Designing a minibinder against a HicA family toxin

The starting design is a helical minibinder of 94 residues, modelled with its third and fourth helices lying across the strands of a bacterial HicA family addiction module toxin. All structures here are computed, so every effect on binding is a prediction, not a measurement.

Target sequence: MSKLPIIKARQLFKVLKLLGFTQTHGKGSHFFFAHPDGRTTVVPVHPKEDIGKGLLRAILRDIEISVDRLNDLLKSKL

Starting binder: PPVDYERLAREIARELVRAYREGRLSRADRERLIREKVRRLRPLRDEPLEAVFYVFQLIFENVEEMLGYMPSELEEVIDNIFRAFMREYRRRHA

Folding the sequences together gives this model.
């Protein structure tokens, strides 16, 4: 079982953009993303804080990717 | 009658803040709150996605305004409300 990475919001934004999600709202501390196929998610931005594991798992479910896929995308230098 | 986004968001935020201040955020309380607020948000089911995001942005903003910060417990509850609502919204627009 691959381990869930410890990441910040900016790293997750890069993954979302690579997967074809577009930031549609981004005011304050919460940023909303949508994909043309109807998938959506919301990402909190707390400077200098890692994304909580429970929240990251929920986001992965929203965008329908595995932990393995996430780890692969993080390695792609985006 | 048109959906009053600002009033809907403010009312939901007020109710969530009240639950938080009263210490009513046990696991069972959170599950009940999620179901109740998804029901309260059902007028948004036929609104554009941009309106849905706007209302949720306002819910976050109103909670922060009322408390002066965003408690992690409330942030998690609002996130879960969003995800539960979006499951219904996506199903309706599939």
């Amino acid at each position: 079982m691959s381990k869930l990475p410890i990441i910040k919001a900016r790293q997750l934004f890069k993954v979302l953009k690579l997967l074809g999600f577009t930031q549609t709202h981004g005011k304050g501390s919460h940023f909303f993303f949508a994909h043309p196929d109807g998938r959506t998610t919301v990402v909190p931005v707390h400077p200098k804080e890692d994304i909580g594991k429970g929240l990251l798992r929920a986001i992965l479910r929203d965008i329908e990717i595995s932990v393995d896929r996430l780890n692969d995308l993080l390695k792609s230098k985006l | 009658p048109p959906v009053d986004y600002e009033r809907l968001a403010r009312e939901i935020a007020r109710e969530l803040v009240r639950a938080y201040r009263e210490g009513r955020l046990s696991r069972a309380d959170r599950e009940r709150l999620i179901r109740e607020k998804v029901r309260r948000l059902r007028p948004l089911r036929d609104e554009p996605l941009e309106a849905v995001f706007y209302v949720f942005q306002l819910i976050f903003e109103n909670v922060e305004e009322m408390l002066g910060y965003m408690p992690s417990e409330l942030e998690e509850v609002i996130d879960n409300i969003f995800r539960a609502f979006m499951r219904e919204y996506r199903r309706r627009h599939a």

Helix 3 of the binder sits over the target's F32, while helix 4 runs from the target's H46 past V42 to R39. Each round changes the template, meaning the best design so far.

Round 1. Binder F60 rests on target H30 and F32. Binder R83 hydrogen-bonds to the backbone of target V42, touches A58 and forms a salt bridge with D62. How does F60R/R83F change binding?

Result: It sharply erodes predicted binding, leaving no reliable pose. Losing an aromatic contact, losing the arginine's polar bonds, or both could be responsible.

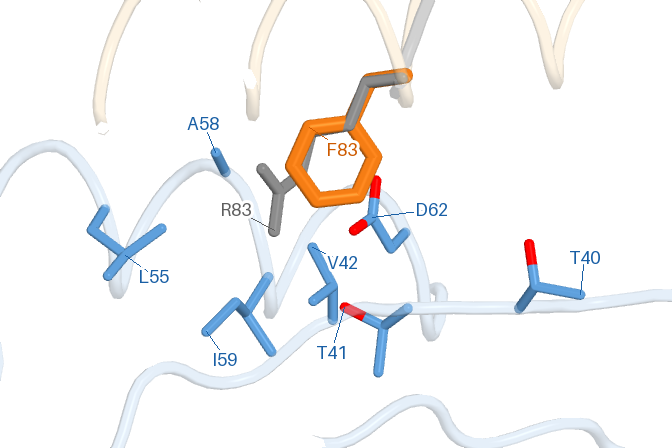
R83F overlaid on the earlier pose near target V42, A58 and D62, with the old side chain gray, the new one orange and target residues blue. Dashes in these pictures mark polar contacts in a single prediction; the text follows the consensus of the predictions, so the two can differ.

Round 2. Binder V3 lies outside the interface, and Y54 only grazes target H25. Would V3I/Y54R strengthen, weaken or preserve binding?

Result: It strengthens binding, by this estimate, and becomes the template. Neither new residue holds a contact, but binder Q57 now hydrogen-bonds to the backbone of target K27 and leans on F32. The benefit may therefore be indirect.

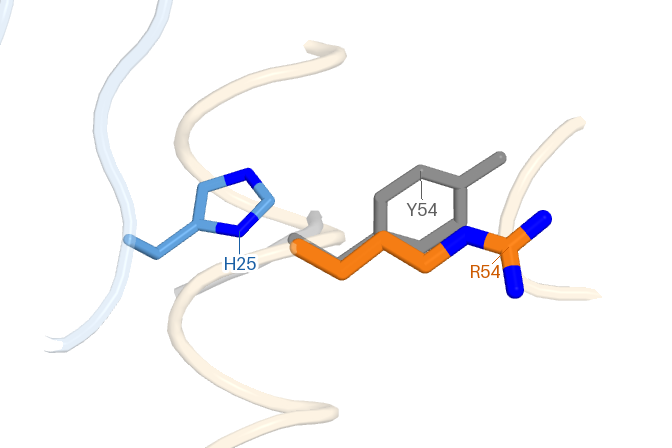
Y54R beside target H25.

Round 3. Binder F60 covers target H30 and F32, and E75 hydrogen-bonds to target H30 and H46. Binder F82 sits on target F32, T41 and V42, and R90 pairs with target E64. Is the F60N/E75F/F82S/R90Y version a better binder?

Result: No, it is predicted to be far poorer, with no trustworthy placement. Two aromatic contacts and two polar anchors go at once, so no single loss can be blamed.

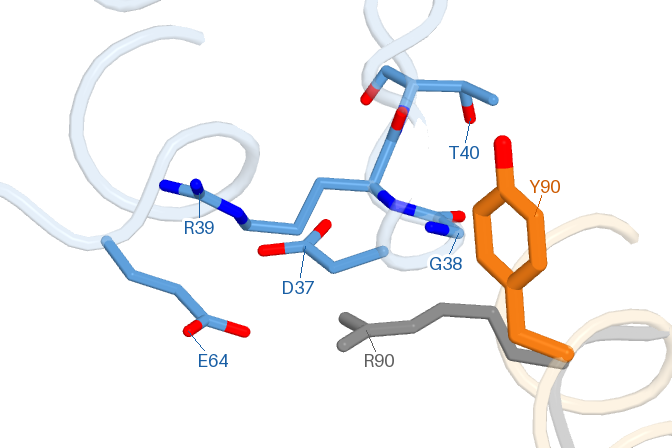
R90Y overlaid on the earlier pose near target G38, R39 and E64.

Round 4. Binder I34, in helix 2, is off the interface, while R83 bonds to target V42 and D62. Does I34V/R83F enhance binding?

Result: No, it greatly reduces predicted binding, and the model cannot settle on a pose. Phenylalanine can form neither of the arginine's bonds, and in these surroundings it probably offers too little in exchange.

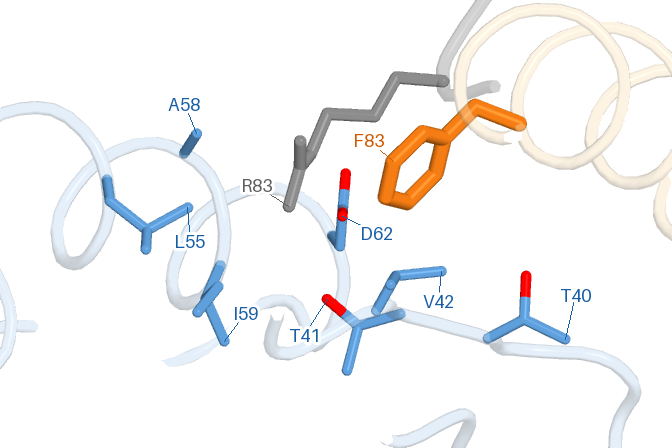
R83F near target V42, L55, A58 and D62.

Round 5. Binder F53 spans target T24, F32, A34 and T40, and F60 covers target H30 and F32. Binder R54 has no lasting contact, and D79 just brushes target V42 and L55. Does F53Q/R54H/F60K/D79A help, hurt or do neither?

Result: It hurts badly in the prediction, and no convincing complex forms. Putting polar side chains in place of two rings around target F32 is the likeliest cause.

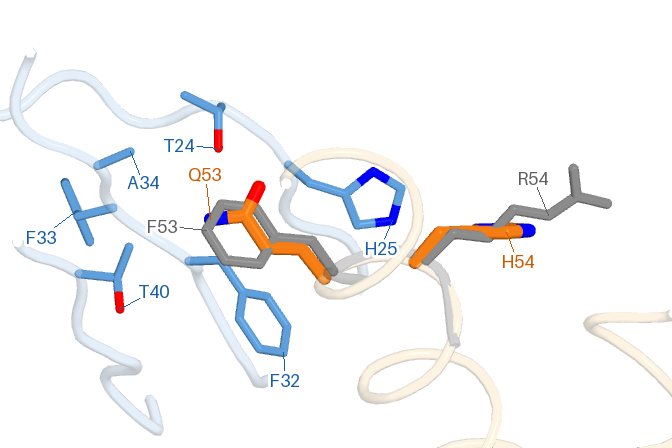
F53Q and R54H overlaid on the earlier pose near target T24, H25 and F32.

Round 6. Binder R54 holds no contact, whereas R90 lies along target G38 and R39 and forms a salt bridge with E64. Does R54I/R90W outperform the template?

Result: No, it is predicted to underperform by a wide margin, with no dependable pose. Tryptophan cannot keep the salt bridge, though removing R54 may also undo the gain from round 2.

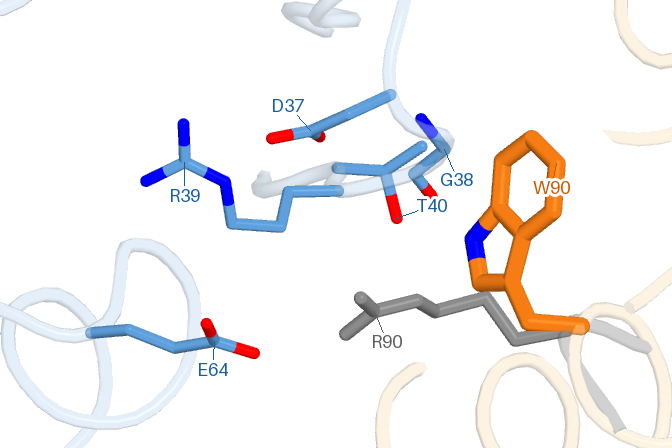
R90W overlaid on the earlier pose near target G38, R39 and E64.

Round 7. Binder D79 only skims target V42 and L55, and R83, one helical turn along, bonds to target V42 and D62. What does D79L/R83F do to binding?

Result: It greatly boosts predicted binding, and both changes carry forward. L79 settles against target V42, P44 and L55, and F83 against V42, L55, A58 and D62. Binder R87 picks up a salt bridge to target D62.

The new pair appears to cover one largely hydrophobic patch. R83F fares badly in rounds 1 and 4, perhaps because D79 is left there as a charge beside that patch without its arginine neighbour. D79L is not tested alone, so the credit goes to the pair.

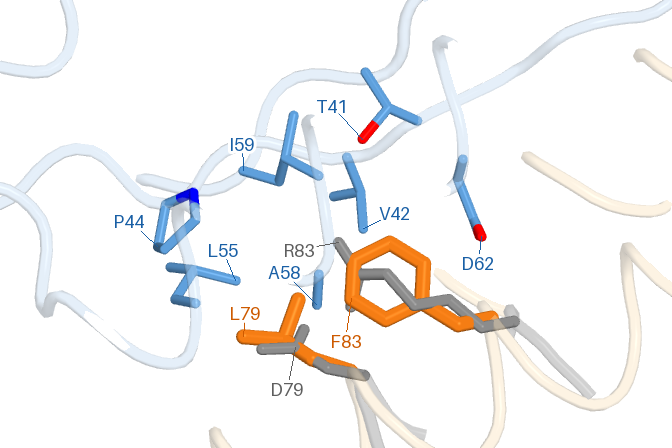
D79L and R83F near target V42, P44, L55 and A58.

Round 8. Binder L25, I34, R39 and I81 make no sustained contact with the target. Is L25M/I34V/R39E/I81T likely to strengthen, weaken or preserve binding?

Result: It strengthens binding, by this estimate, and all four changes enter the template. The new residues stay off the target, and binder E75 loses its contact with target P44, so the contacts do not explain the gain. The presence of I34V here also points to R83F as the trouble in round 4.

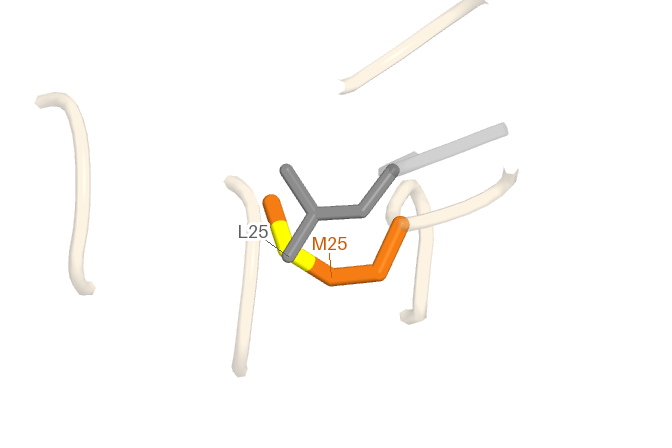
L25M, with no target residue close enough to draw.

Round 9. Binder F53 and F82 both press on target F32 and neighbouring strand residues. Binder R87 is near the like charge of target R61, and R90 pairs with target E64. Is the F53W/F82D/R87Q/R90F version the better binder?

Result: No, it is predicted to be much poorer, and its placement is uncertain. A carboxylate at 82 probably suits the nonpolar surface badly, although the bulkier ring at 53 and the lost arginines could contribute.

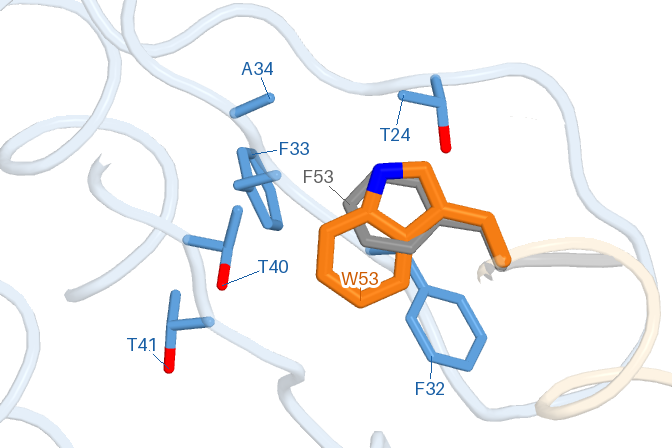
F53W overlaid on the earlier pose near target T24, F32, A34 and T40.

Round 10. Binder E61 scarcely reaches target K27, while F82 lies on target F32, T41 and V42. Does E61D/F82D enhance binding?

Result: No, computed binding drops steeply and no clear pose emerges. E61D is a mild change at the edge, so suspicion falls on F82D, which would bury a charge where a ring used to fit.

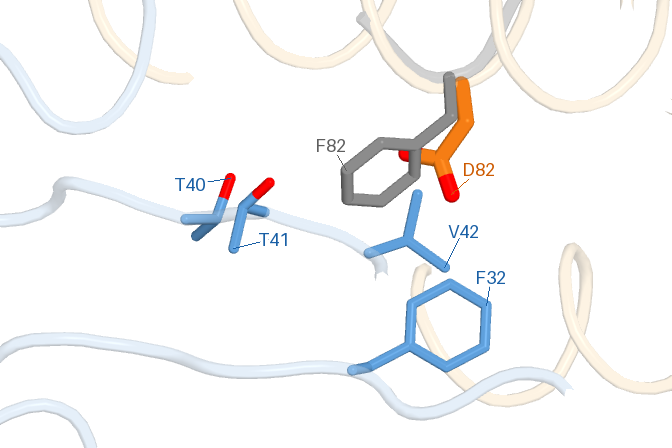
F82D overlaid on the earlier pose near target F32, T41 and V42.

Round 11. Binder E61 is at the fringe of target K27, and binder R87 sits close to target R61, another positive charge. How does E61Q/R87E rate: helpful, harmful or neutral?

Result: It hurts predicted binding. Neither new residue finds a stable partner, and binder Q57 loses its hydrogen bond to target K27. Reversing the charge at 87 looks attractive, but target D62 is also nearby and may repel the glutamate. Either change could be at fault.

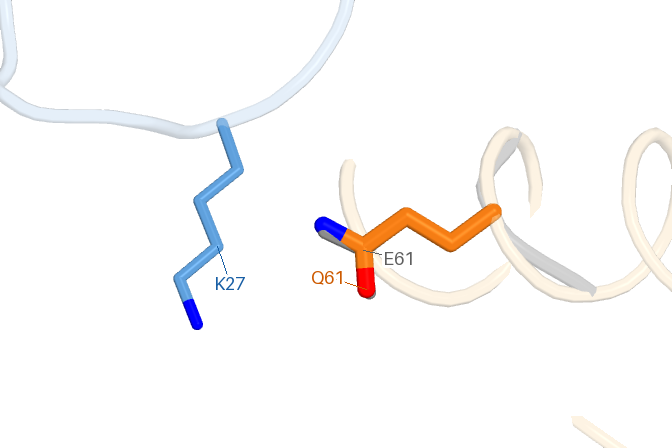
E61Q beside target K27.

Round 12. Binder F53 spreads over the target's strands, and Q57 bonds to the backbone of target K27. Binder E75 bonds to target H30 and H46, and R87 is near target R61. Does F53L/Q57G/E75L/R87Q outperform the template?

Result: No, it falls far short in the prediction and has no credible pose. Glycine and leucine cannot make the side-chain hydrogen bonds of Q57 and E75, and leucine at 53 probably covers less surface than the ring.

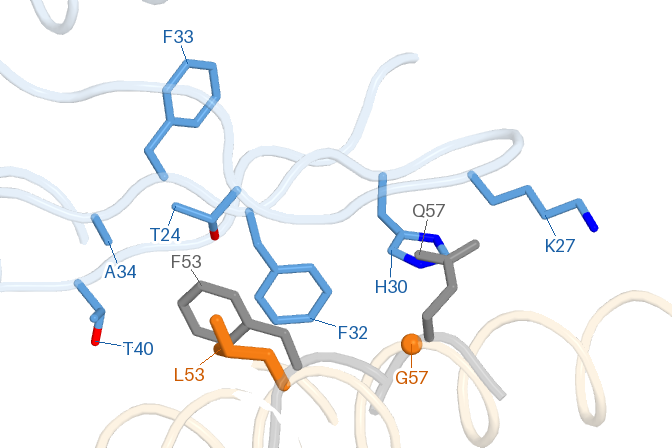
F53L and Q57G near target T24, K27, F32 and T40.

Round 13. Binder F60 and E75 both meet target H30, F83 covers target V42, L55, A58 and D62, and M86 touches target T40. How does F60I/E75Y/F83G/M86Y affect binding?

Result: It severely erodes predicted binding, and the binder shifts. I60 retains target H30 and F32, but Y75 loses both histidine hydrogen bonds and G83 only grazes target T40. Y86 reaches target A34, H35, G38 and T40, with a hydrogen bond to the H35 backbone, while binder L49 and F53 slide off target T40 toward T22. The new contacts apparently cannot make up for the lost anchors.

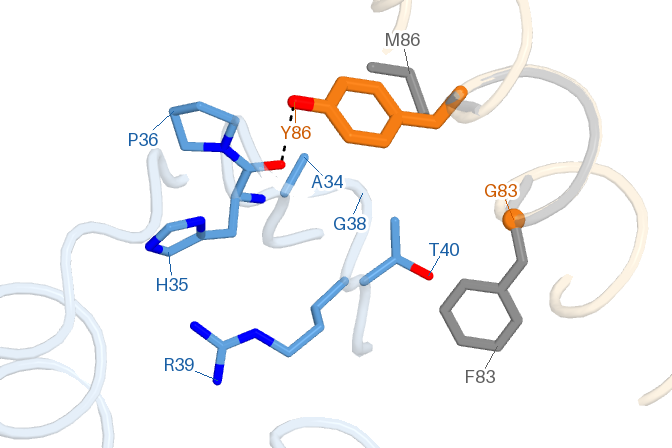
M86Y and F83G near target A34, H35, G38 and T40, with the old binder overlaid on the new pose.

Round 14. Binder E75 hydrogen-bonds to target H30 and H46, and R90 forms a salt bridge with target E64. Should E75I/R90H strengthen, weaken or preserve binding?

Result: It weakens binding greatly, by this estimate, with no well-defined pose. Isoleucine has no polar group for the histidines, and a short, mostly neutral histidine is a poor substitute for arginine. Helix 4 may thus lose its hold at both ends.

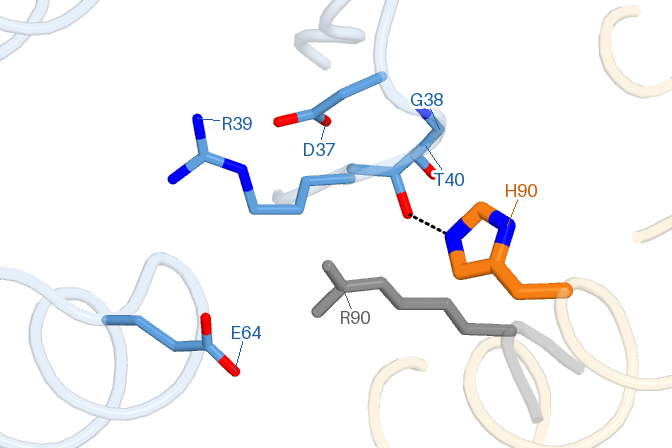
R90H near target G38, R39 and E64.

Round 15. Binder E47 and P71 are loop residues with no regular target contact. Is the E47V/P71A version a better binder?

Result: No, the two are predicted to be on par, and the template stays. Neither new residue engages the target. Binder Q57 and F83 add contacts with target H25 and I59, and E75 packs less against target H46, to little apparent effect.

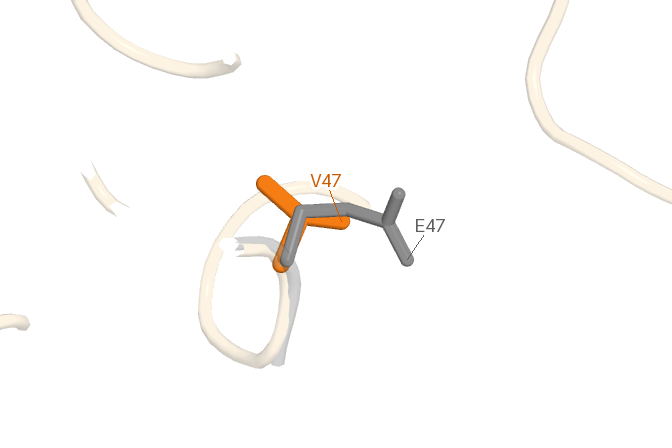
E47V, with no target residue close enough to draw.

Round 16. Binder Q57 bonds to the backbone of target K27 and touches F32, and binder F60 rests on target H30 and F32. Does Q57T/F60K enhance binding?

Result: No, it strongly reduces predicted binding, and the docking becomes unreliable. Threonine is probably too short to reach the backbone, and lysine brings a charge to an aromatic contact.

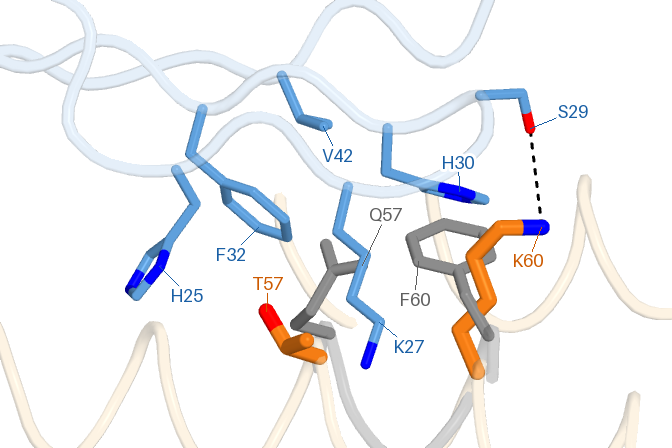
Q57T and F60K near target K27, H30 and F32.

Round 17. Binder Y20, in helix 1, and P71, in a loop, are both off the interface. Does Y20R/P71A help, hurt or do neither?

Result: It is predicted to be neutral, and the template is kept. Binder F83 and R87 gain contacts with target I59 and R61, but the new residues remain clear of the target, which probably explains the tolerance.

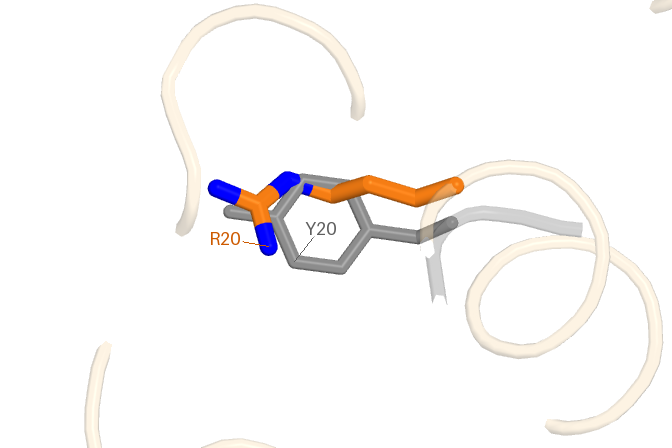
Y20R, with no target residue close enough to draw.

The best design overall comes from round 8 and carries V3I/L25M/I34V/R39E/Y54R/D79L/I81T/R83F. It is predicted to bind far better than the start, with a confidently modelled interface.

Final binder: PPIDYERLAREIARELVRAYREGRMSRADRERLVREKVERLRPLRDEPLEAVFRVFQLIFENVEEMLGYMPSELEEVILNTFFAFMREYRRRHA

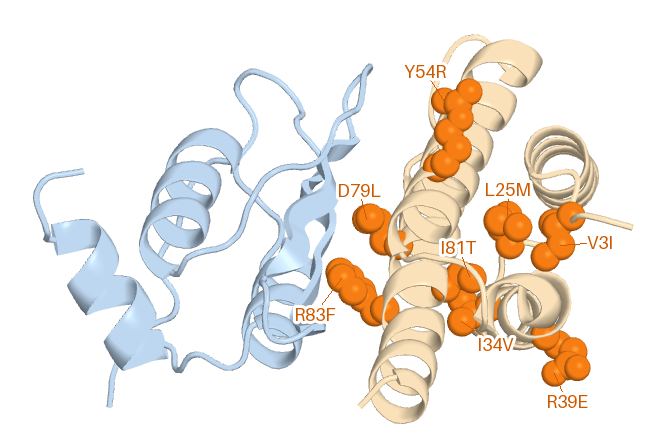
The final complex, with the target pale blue, the binder pale orange and side chains that differ from the start as orange spheres.

What does this target want from a binder? The predictions favor a broad hydrophobic centre. Binder F53, F56, F60 and F82 surround target F32, while L49 and M86 cover target T40. Leucine at 79 together with phenylalanine at 83, over target V42 and L55, gives the largest computed gain.

Around that centre, the predictions favor polar side chains with specific partners: binder Q57 for the backbone of target K27, E75 for target H30 and H46, and R90 for target E64. Every variant that replaces one of these fares much worse, though always alongside other changes.

They disfavor charged or polar replacements for the central rings, aromatic residues at 90, and phenylalanine at 83 while aspartate remains at 79. Positions away from the interface are generally more forgiving, and some changes there improve predicted binding for reasons the contacts do not reveal.